The target is toxin YoeB from Balneolaceae.

Target sequence: MALNVLWTQSAQTDRIRLYRFWNKKTGDKDYSRTIHQLIEDKLFQTRLFPDCGLETERKDVRYHLIEKQYKLFYSVRNESIIILRLSGTWND

Starting minibinder sequence: DDDRDVTFTVEGPVGDDDNLIIVADASNGFEYITTVLDIDGNTVTVRLTPVDTDPEGPSYDDLTGEVEFTVTAYDEDYEELFSEEVEIDLDDYN

This is the structural model for those sequences.
Amino acid sequence: MALNVLWTQSAQTDRIRLYRFWNKKTGDKDYSRTIHQLIEDKLFQTRLFPDCGLETERKDVRYHLIEKQYKLFYSVRNESIIILRLSGTWND
Amino acid sequence: DDDRDVTFTVEGPVGDDDNLIIVADASNGFEYITTVLDIDGNTVTVRLTPVDTDPEGPSYDDLTGEVEFTVTAYDEDYEELFSEEVEIDLDDYN
Repeated sequence: MALNVLWTQSAQTDRIRLYRFWNKKTGDKDYSRTIHQLIEDKLFQTRLFPDCGLETERKDVRYHLIEKQYKLFYSVRNESIIILRLSGTWND
Repeated sequence: DDDRDVTFTVEGPVGDDDNLIIVADASNGFEYITTVLDIDGNTVTVRLTPVDTDPEGPSYDDLTGEVEFTVTAYDEDYEELFSEEVEIDLDDYN
């Protein structure tokens, strides 16, 4: 069975801020929708292969790189993928 | 078995529009992560999941007793509509 994905509220806030930033900077939603789709693609892989992300110093925390500059941090708990943070070079 | 679900009310119209994006974030965030489970009218249900999750985080000593939630509503364009703070005493919850 594929695991469920749960977004923490911190991660949801991170995502909202990232999408709003690009929407305002570009004047449209095209790039934020691209980032959204890239995140969803990574999460689809992670639901099937929970250990596919890059390791951190915390052995229960992994991340994906999105657009080579955003880190999508997650952990696996109780049959769920828990999205912990979405950070960029300016947030990290 | 360690998760805690808390239900609290807010003054803002969090349940008025299914298209609103509601974020209910705990200010201390270090011992629990928060997940919004349900919104019904002005009532928000949040699950606190006790994971050791902040890769850059410090101490966990603020998760006993009281947790302060910041509840923020965004529209579909990610603009903030309102925000309010709610303090919950975990000792009063099941």

All structures and binding outcomes described here are computational predictions, and none has been measured.

Round 1 tests E31D in the third strand of the starting binder, which serves as the initial reference. E31 has no persistent contact with the target. The mutation is predicted to be strongly beneficial and becomes the reference. D31 hydrogen-bonds to the backbone of target Q9 and S10 and to the S10 side chain. The binder also repositions: Y32 replaces T34 in backbone pairing with target Q9, and I33 reaches target L6. The shorter carboxylate probably suits the backbone amides at the start of this target helix.

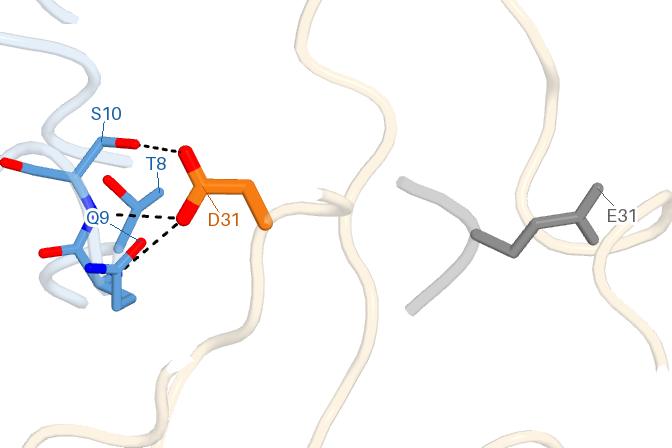
E31D near target T8, Q9 and S10, with the old binder superposed on the new pose (old side chain gray, new orange, target residues blue). Here and below, any dashes link polar atoms that lie close in one sampled model; the text counts only contacts that most of the models share.

In round 2, Y78D replaces a binder loop tyrosine that lies against target I16, Y19 and R20 and hydrogen-bonds to R20 through its backbone. The change is predicted to be strongly deleterious. The variant cannot be placed reliably on the target, plausibly because a small, charged side chain cannot cover the helix surface as the ring does.

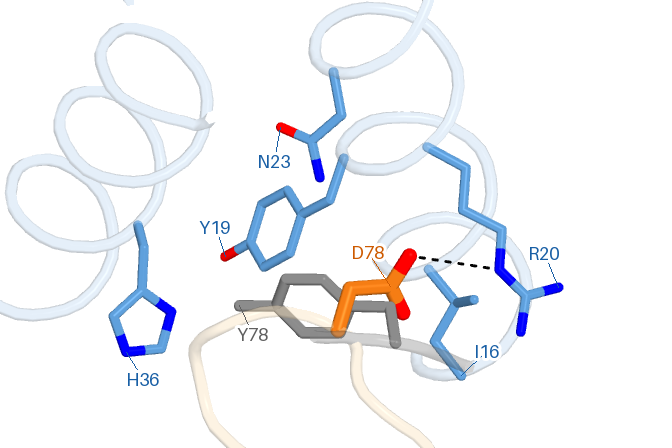
Y78D with target I16, Y19, R20, N23 and H36.

Round 3 introduces V51I in the binder's fourth strand, where valine only grazes target T8, R77 and I82. The predicted effect is strongly deleterious. I51 rests against target R77, but the binder moves and D31 loses its hydrogen bonds to target Q9 and S10. Even one added methyl group may be enough to displace that polar anchor.

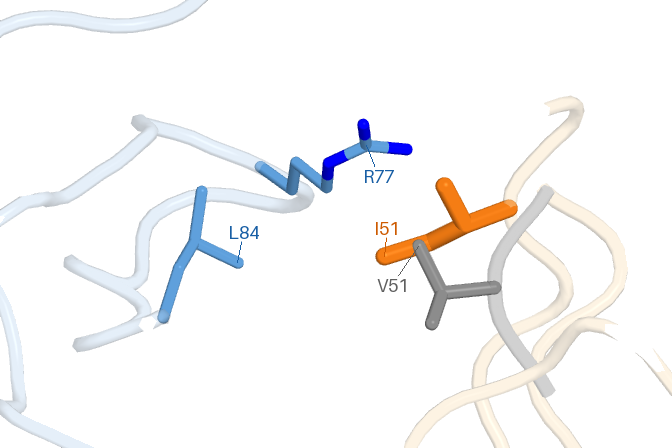
V51I near target R77 and L84, with the old binder superposed on the new pose.

The adjacent binder loop residue, whose backbone hydrogen-bonds to target R77, is mutated in round 4 by D52W. This is also predicted to be highly deleterious. W52 lies against target R58 instead, the binder is displaced, and the D31 hydrogen bonds again disappear. Accommodating the bulky indole seems to cost more than its new contact returns.

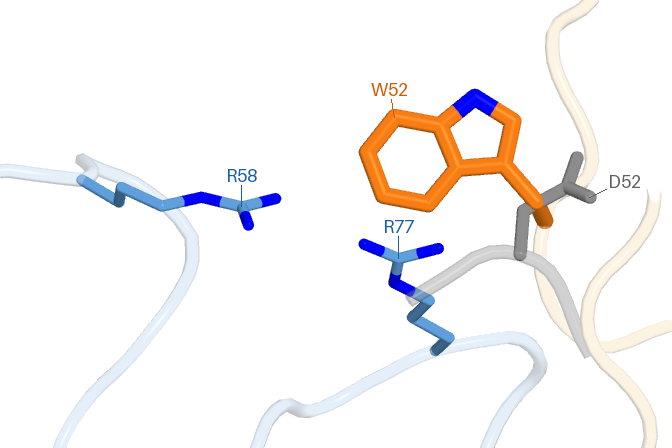
D52W with target R58 and R77.

Round 5 combines D31E, D54L and Y78E. In the reference, D31 bonds to target Q9 and S10, loop residue D54 has no lasting contact, and Y78 covers target I16, Y19 and R20. Together the mutations are predicted to be strongly deleterious. E31 keeps the bonds to target S10 but not Q9, L54 brushes target R58, and E78 retains its backbone bond to target R20 without packing against that residue. Losing the ring and lengthening the carboxylate could both contribute, but this round cannot separate the effects.

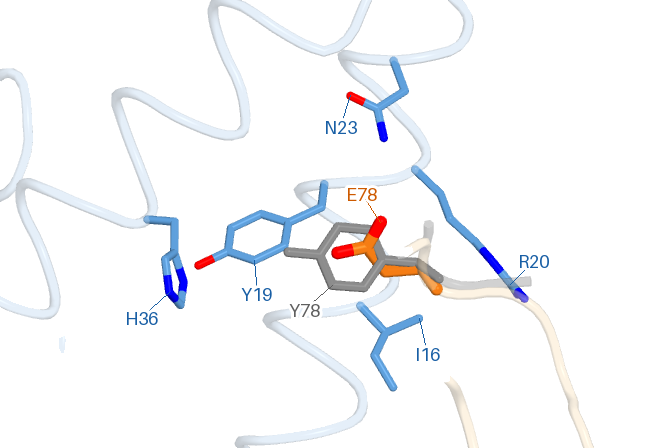
Y78E, one of the round's mutations, with target I16, Y19, R20, N23 and H36.

Round 6 applies Y78E alone, removing the binder's ring from target I16, Y19 and R20. A strongly deleterious effect is predicted, and no dependable binding mode emerges. This mutation could therefore account for the preceding result by itself. Although target R20 is positively charged, the site appears to favor a broad aromatic surface over either acid.

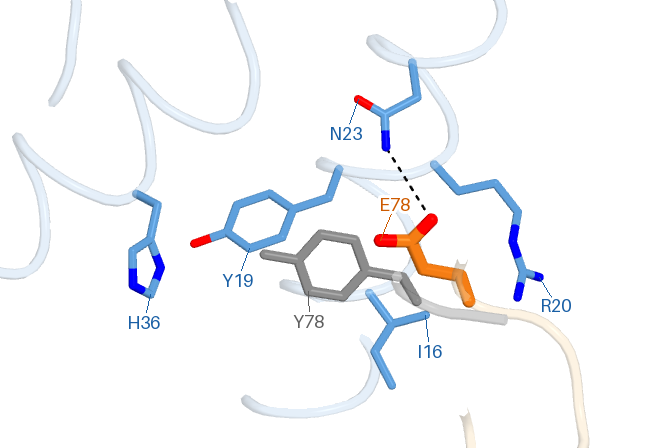
Y78E with target I16, Y19, R20, N23 and H36.

In round 7, I33E alters a third-strand binder residue that contacts target L6 and T8. The mutation is predicted to be deleterious. E33 only skims target L6, and although binder T53 gains contacts with target T8 and I82, D31 loses its hold on target S10. A carboxylate is probably ill suited to this largely nonpolar patch, where it would shed water without finding a charged partner.

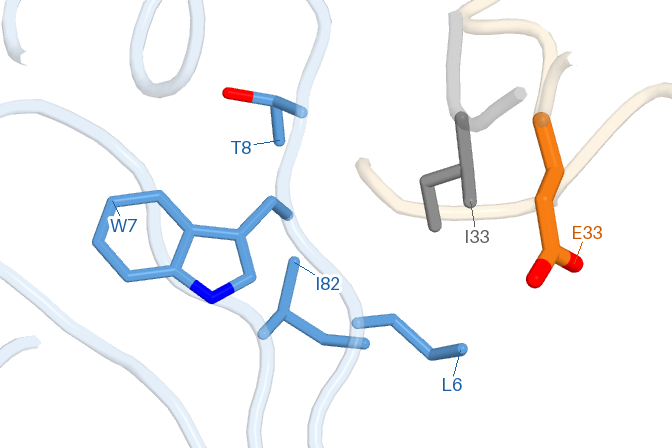
I33E with target L6, W7, T8 and I82.

Round 8 tests G29I at a binder loop position that does not engage the target. The prediction is deleterious. I29 does not engage it either, yet the binder repositions, restoring the starting design's backbone bonds from A24 and T34 to target Q9 while losing the D31 hydrogen bonds. The effect is presumably indirect: glycine permits turn geometries that a β-branched residue resists, and this turn leads into D31.

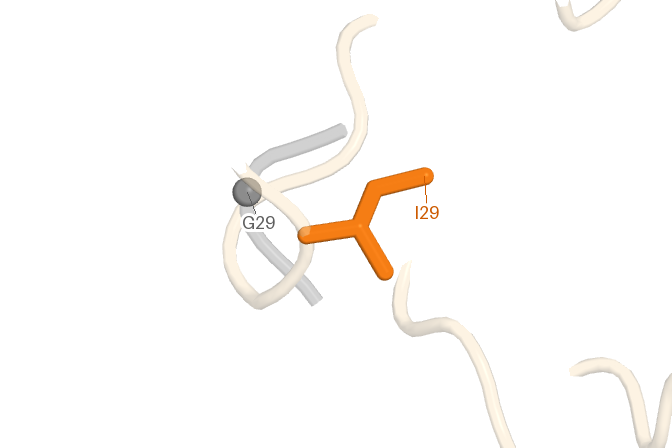
G29I, with no target residue close enough to be drawn.

D25G, in round 9, removes a binder loop side chain that has only marginal contact with target Q9. It is predicted to be strongly deleterious. G25 makes no sustained contact, and in the altered pose binder L20 and I22 reach target I16 while D31 loses its hydrogen bonds. Direct contacts at position 25 explain little, though added flexibility may unsettle the loop preceding D31.

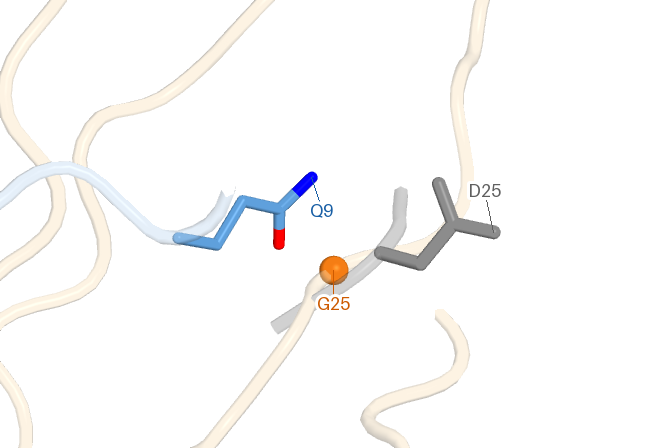
D25G near target Q9, with the old binder superposed on the new pose.

Round 10 makes the binder mutations I33V, D77R and E79I. Beforehand, I33 contacts target L6 and T8, while loop residues D77 and E79 form salt bridges with target K29 and R20, respectively. The combination is predicted to be highly deleterious. The binder docks differently, with V33 against target Q12 and I16, binder R77 just reaching target R77, and I79 grazing target N78. Replacing acids that face a basic surface is a plausible cause, although no mutation is isolated.

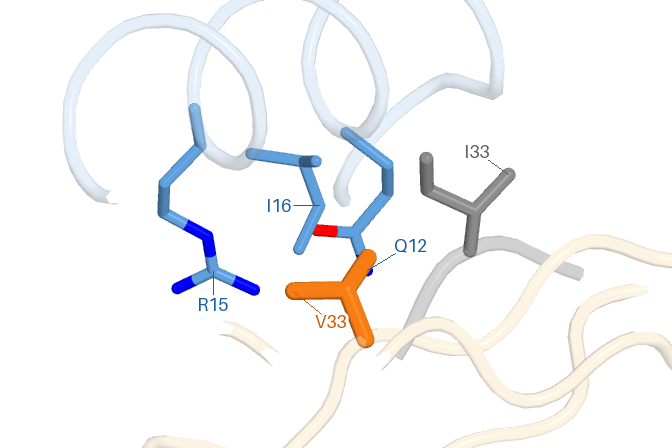
I33V near target Q12, R15 and I16, with the old binder superposed on the new pose.

Round 11 groups A24S, I33V and E79Q. Binder A24, in the second strand, lightly touches target Q9, I33 sits against target L6 and T8, and E79 pairs with target R20. This set is predicted to be strongly deleterious. The modelled complex is too uncertain for new contacts to be assigned. As in round 10, the variant both shortens residue 33 and neutralizes residue 79, and either change might matter, as might the serine.

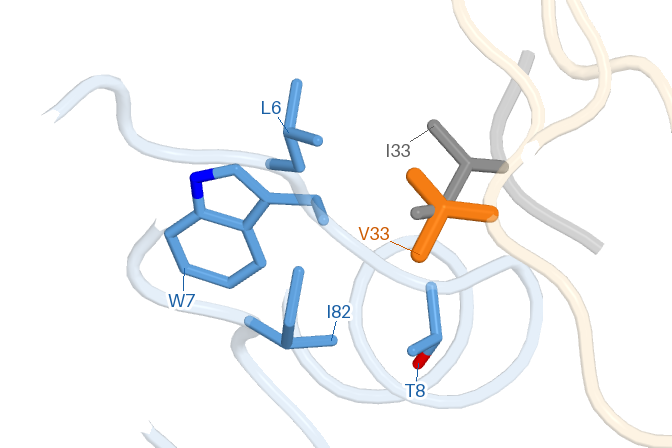
I33V, one of the round's mutations, with target L6, W7, T8 and I82.

In round 12, D5S, V23L and D52Q are introduced together. Binder D5, in the first strand, has no regular target contact, second-strand V23 meets target Q9, and the D52 backbone bonds to target R77. The combination is predicted to be beneficial, and all three mutations enter the reference. S5 remains out of contact, L23 reaches target Q12 as well as Q9, and Q52 preserves the backbone bond. Fuller packing by leucine is one possible explanation, but credit cannot be assigned. Position 52 evidently does not require a negative charge.

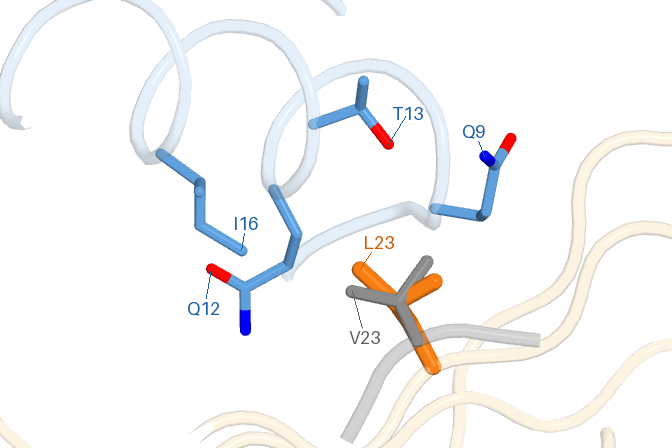
V23L with target Q9, Q12, T13 and I16.

Round 13 revisits Y78D in the updated reference, where the binder's tyrosine still spans target I16, Y19 and R20. Once more the mutation is predicted to be strongly deleterious, and the binder has no well-defined placement. The changes from round 12 apparently cannot compensate for the missing ring.

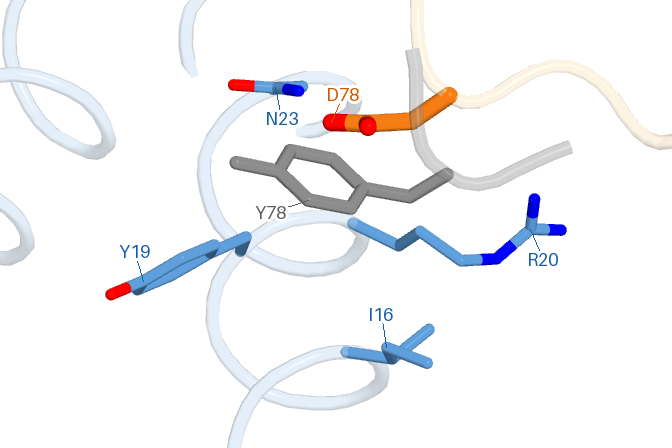
Y78D near target I16, Y19, R20 and N23, with the variant superposed on the earlier design's pose.

Round 14 examines I21V in the binder's second strand, where isoleucine makes only glancing contact with target Q12 and I16. The mutation is predicted to be neutral and is not retained. V21 touches the same residues just as lightly, suggesting that the deleted methyl group contributes little.

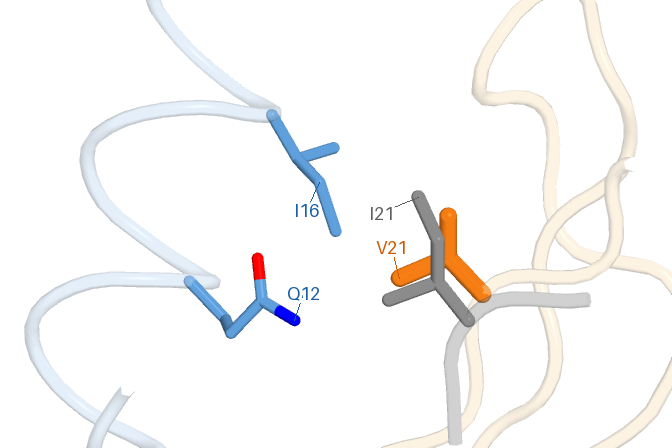
I21V with target Q12 and I16.

In round 15, I21F enlarges the same binder residue at the fringe of target Q12 and I16. The predicted effect is neutral, leaving the reference unchanged. F21 brushes target Q12 and R15 without settling against either. Since smaller and larger hydrophobic residues fare alike, this position probably lies at an open edge of the interface.

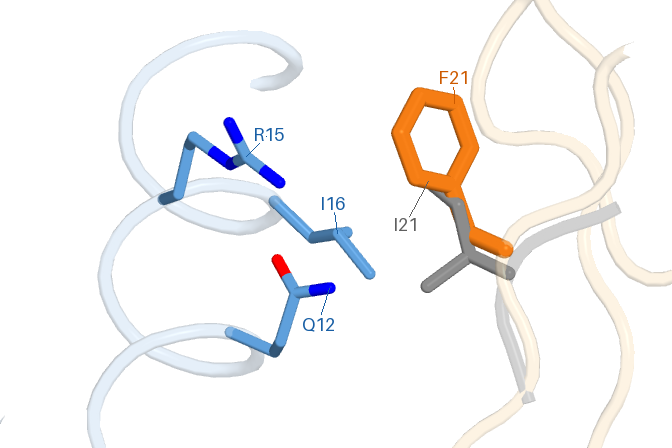
I21F with target Q12, R15 and I16.

Round 16 tests I33Y, with the binder's isoleucine now contacting target L6, T8 and I82. The substitution is predicted to be strongly deleterious. Y33 contacts the same residues, while binder L23 gains target T13 and binder T53 loses target L84. These modest differences do not explain so large a penalty, although a rigid ring with a polar tip may fit the patch less well than a compact aliphatic group.

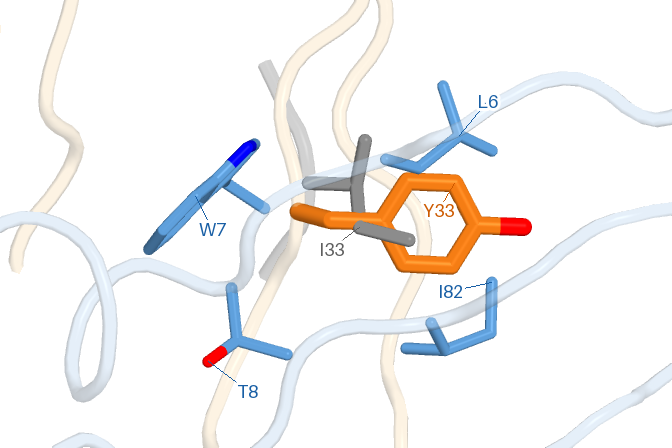
I33Y with target L6, W7, T8 and I82.

Round 17 combines D31E, I33A and E79A. Binder D31 lies against target T8 and S10 and hydrogen-bonds to Q9 and S10, I33 covers target L6, T8 and I82, and E79 forms a salt bridge with target R20. The result is predicted to be highly deleterious. E31 loses the bond to the target S10 backbone, A33 reaches only target L6, and A79 cannot form the salt bridge. Binder T53 and P55 also release target R58. Several regions are thus disturbed at once, and their contributions cannot be distinguished.

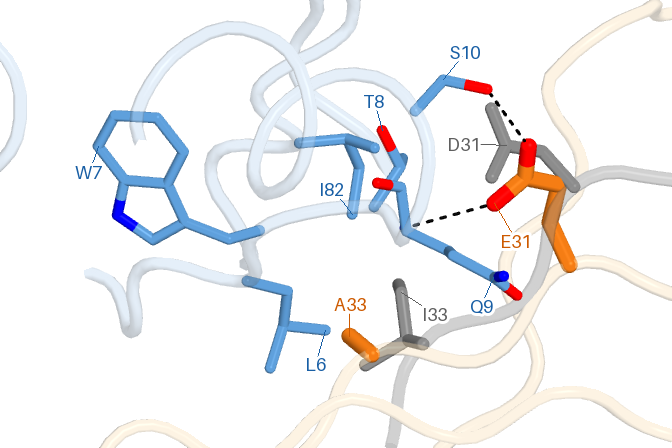
D31E and I33A with target L6, W7, T8, Q9, S10 and I82.

Round 18 applies D31S alone, replacing the binder carboxylate that bonds to target Q9 and S10. A strongly deleterious outcome is predicted. S31 makes only faint contact with target T8 and S10 and forms none of those hydrogen bonds, and a new contact between binder L23 and target I16 does not compensate. Taken with round 1, this suggests that the site needs both the carboxylate and the particular reach of aspartate.

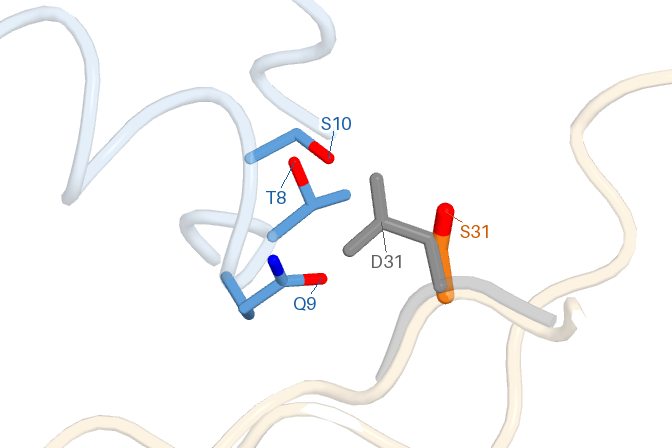
D31S with target T8, Q9 and S10.

Round 19 introduces A24T in the binder's second strand, where alanine only just reaches target Q9. The mutation is predicted to be strongly beneficial and is carried forward. T24 fits against target Q9, binder I22 gains contacts with target Q9 and I16, and binder L20 also meets I16. Binder L23 loses target Q12, T53 loses target L84, and D31 gives up its bond to the Q9 backbone while keeping those to S10. Threonine is larger than alanine and favors strand conformations, so it may help seat this strand along the target helix.

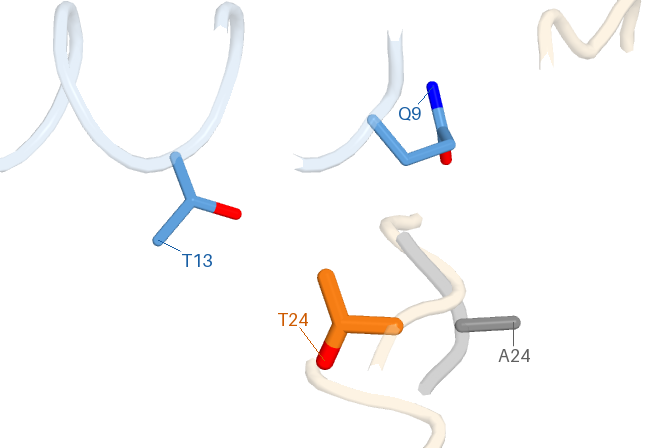
A24T near target Q9 and T13, with the old binder superposed on the new pose.

The best design overall is the round 19 variant, carrying D5S, V23L, A24T, E31D and D52Q. Its interface is modelled with confidence, and it is predicted to bind far better than the starting design.

Final sequence: DDDRSVTFTVEGPVGDDDNLIILTDASNGFDYITTVLDIDGNTVTVRLTPVQTDPEGPSYDDLTGEVEFTVTAYDEDYEELFSEEVEIDLDDYN

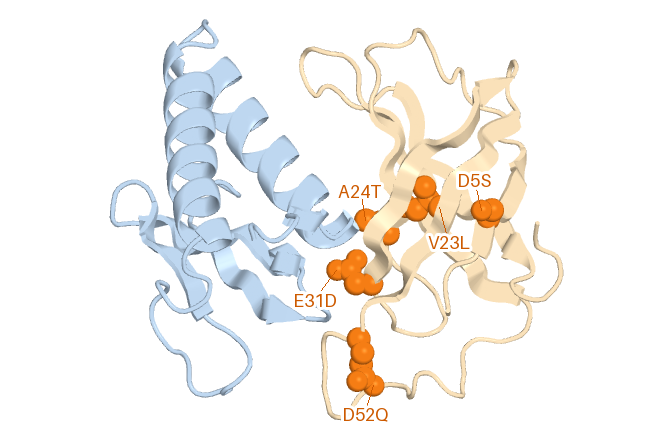
The final complex, with the target in pale blue, the binder in pale orange and side chains that differ from the start as orange spheres.

The predictions favor a binder anchored at target T8, Q9 and S10. Aspartate at binder position 31 supplies hydrogen bonds to T8 and S10, and is preferred to glutamate or serine. Target Q9 is surrounded by binder I22, T24 and T34 and by the backbones of L23 and Y32, with threonine favored over alanine at position 24. Beside this anchor, target L6, T8 and I82 are best matched by a medium-sized aliphatic residue at binder position 33, where isoleucine outperforms glutamate and tyrosine.

Farther along the helix, the models favor tyrosine at binder position 78 over target I16, Y19 and R20, with binder L20, I22 and Y74 adding coverage of I16. Acids at binder positions 77 and 79 complement target K29, R20 and K24, although they were only ever replaced alongside other mutations. Binder positions 52 and 53 hold target R77 and R58 through backbone bonds, and position 21 accepts hydrophobic residues of varied size.

The predictions disfavor acids at binder positions 33 and 78, isoleucine in place of V51, tryptophan at 52, and the loop mutations D25G and G29I. Several of these gain contacts while dislodging D31 from target S10, so added packing appears most useful when that anchor stays in place.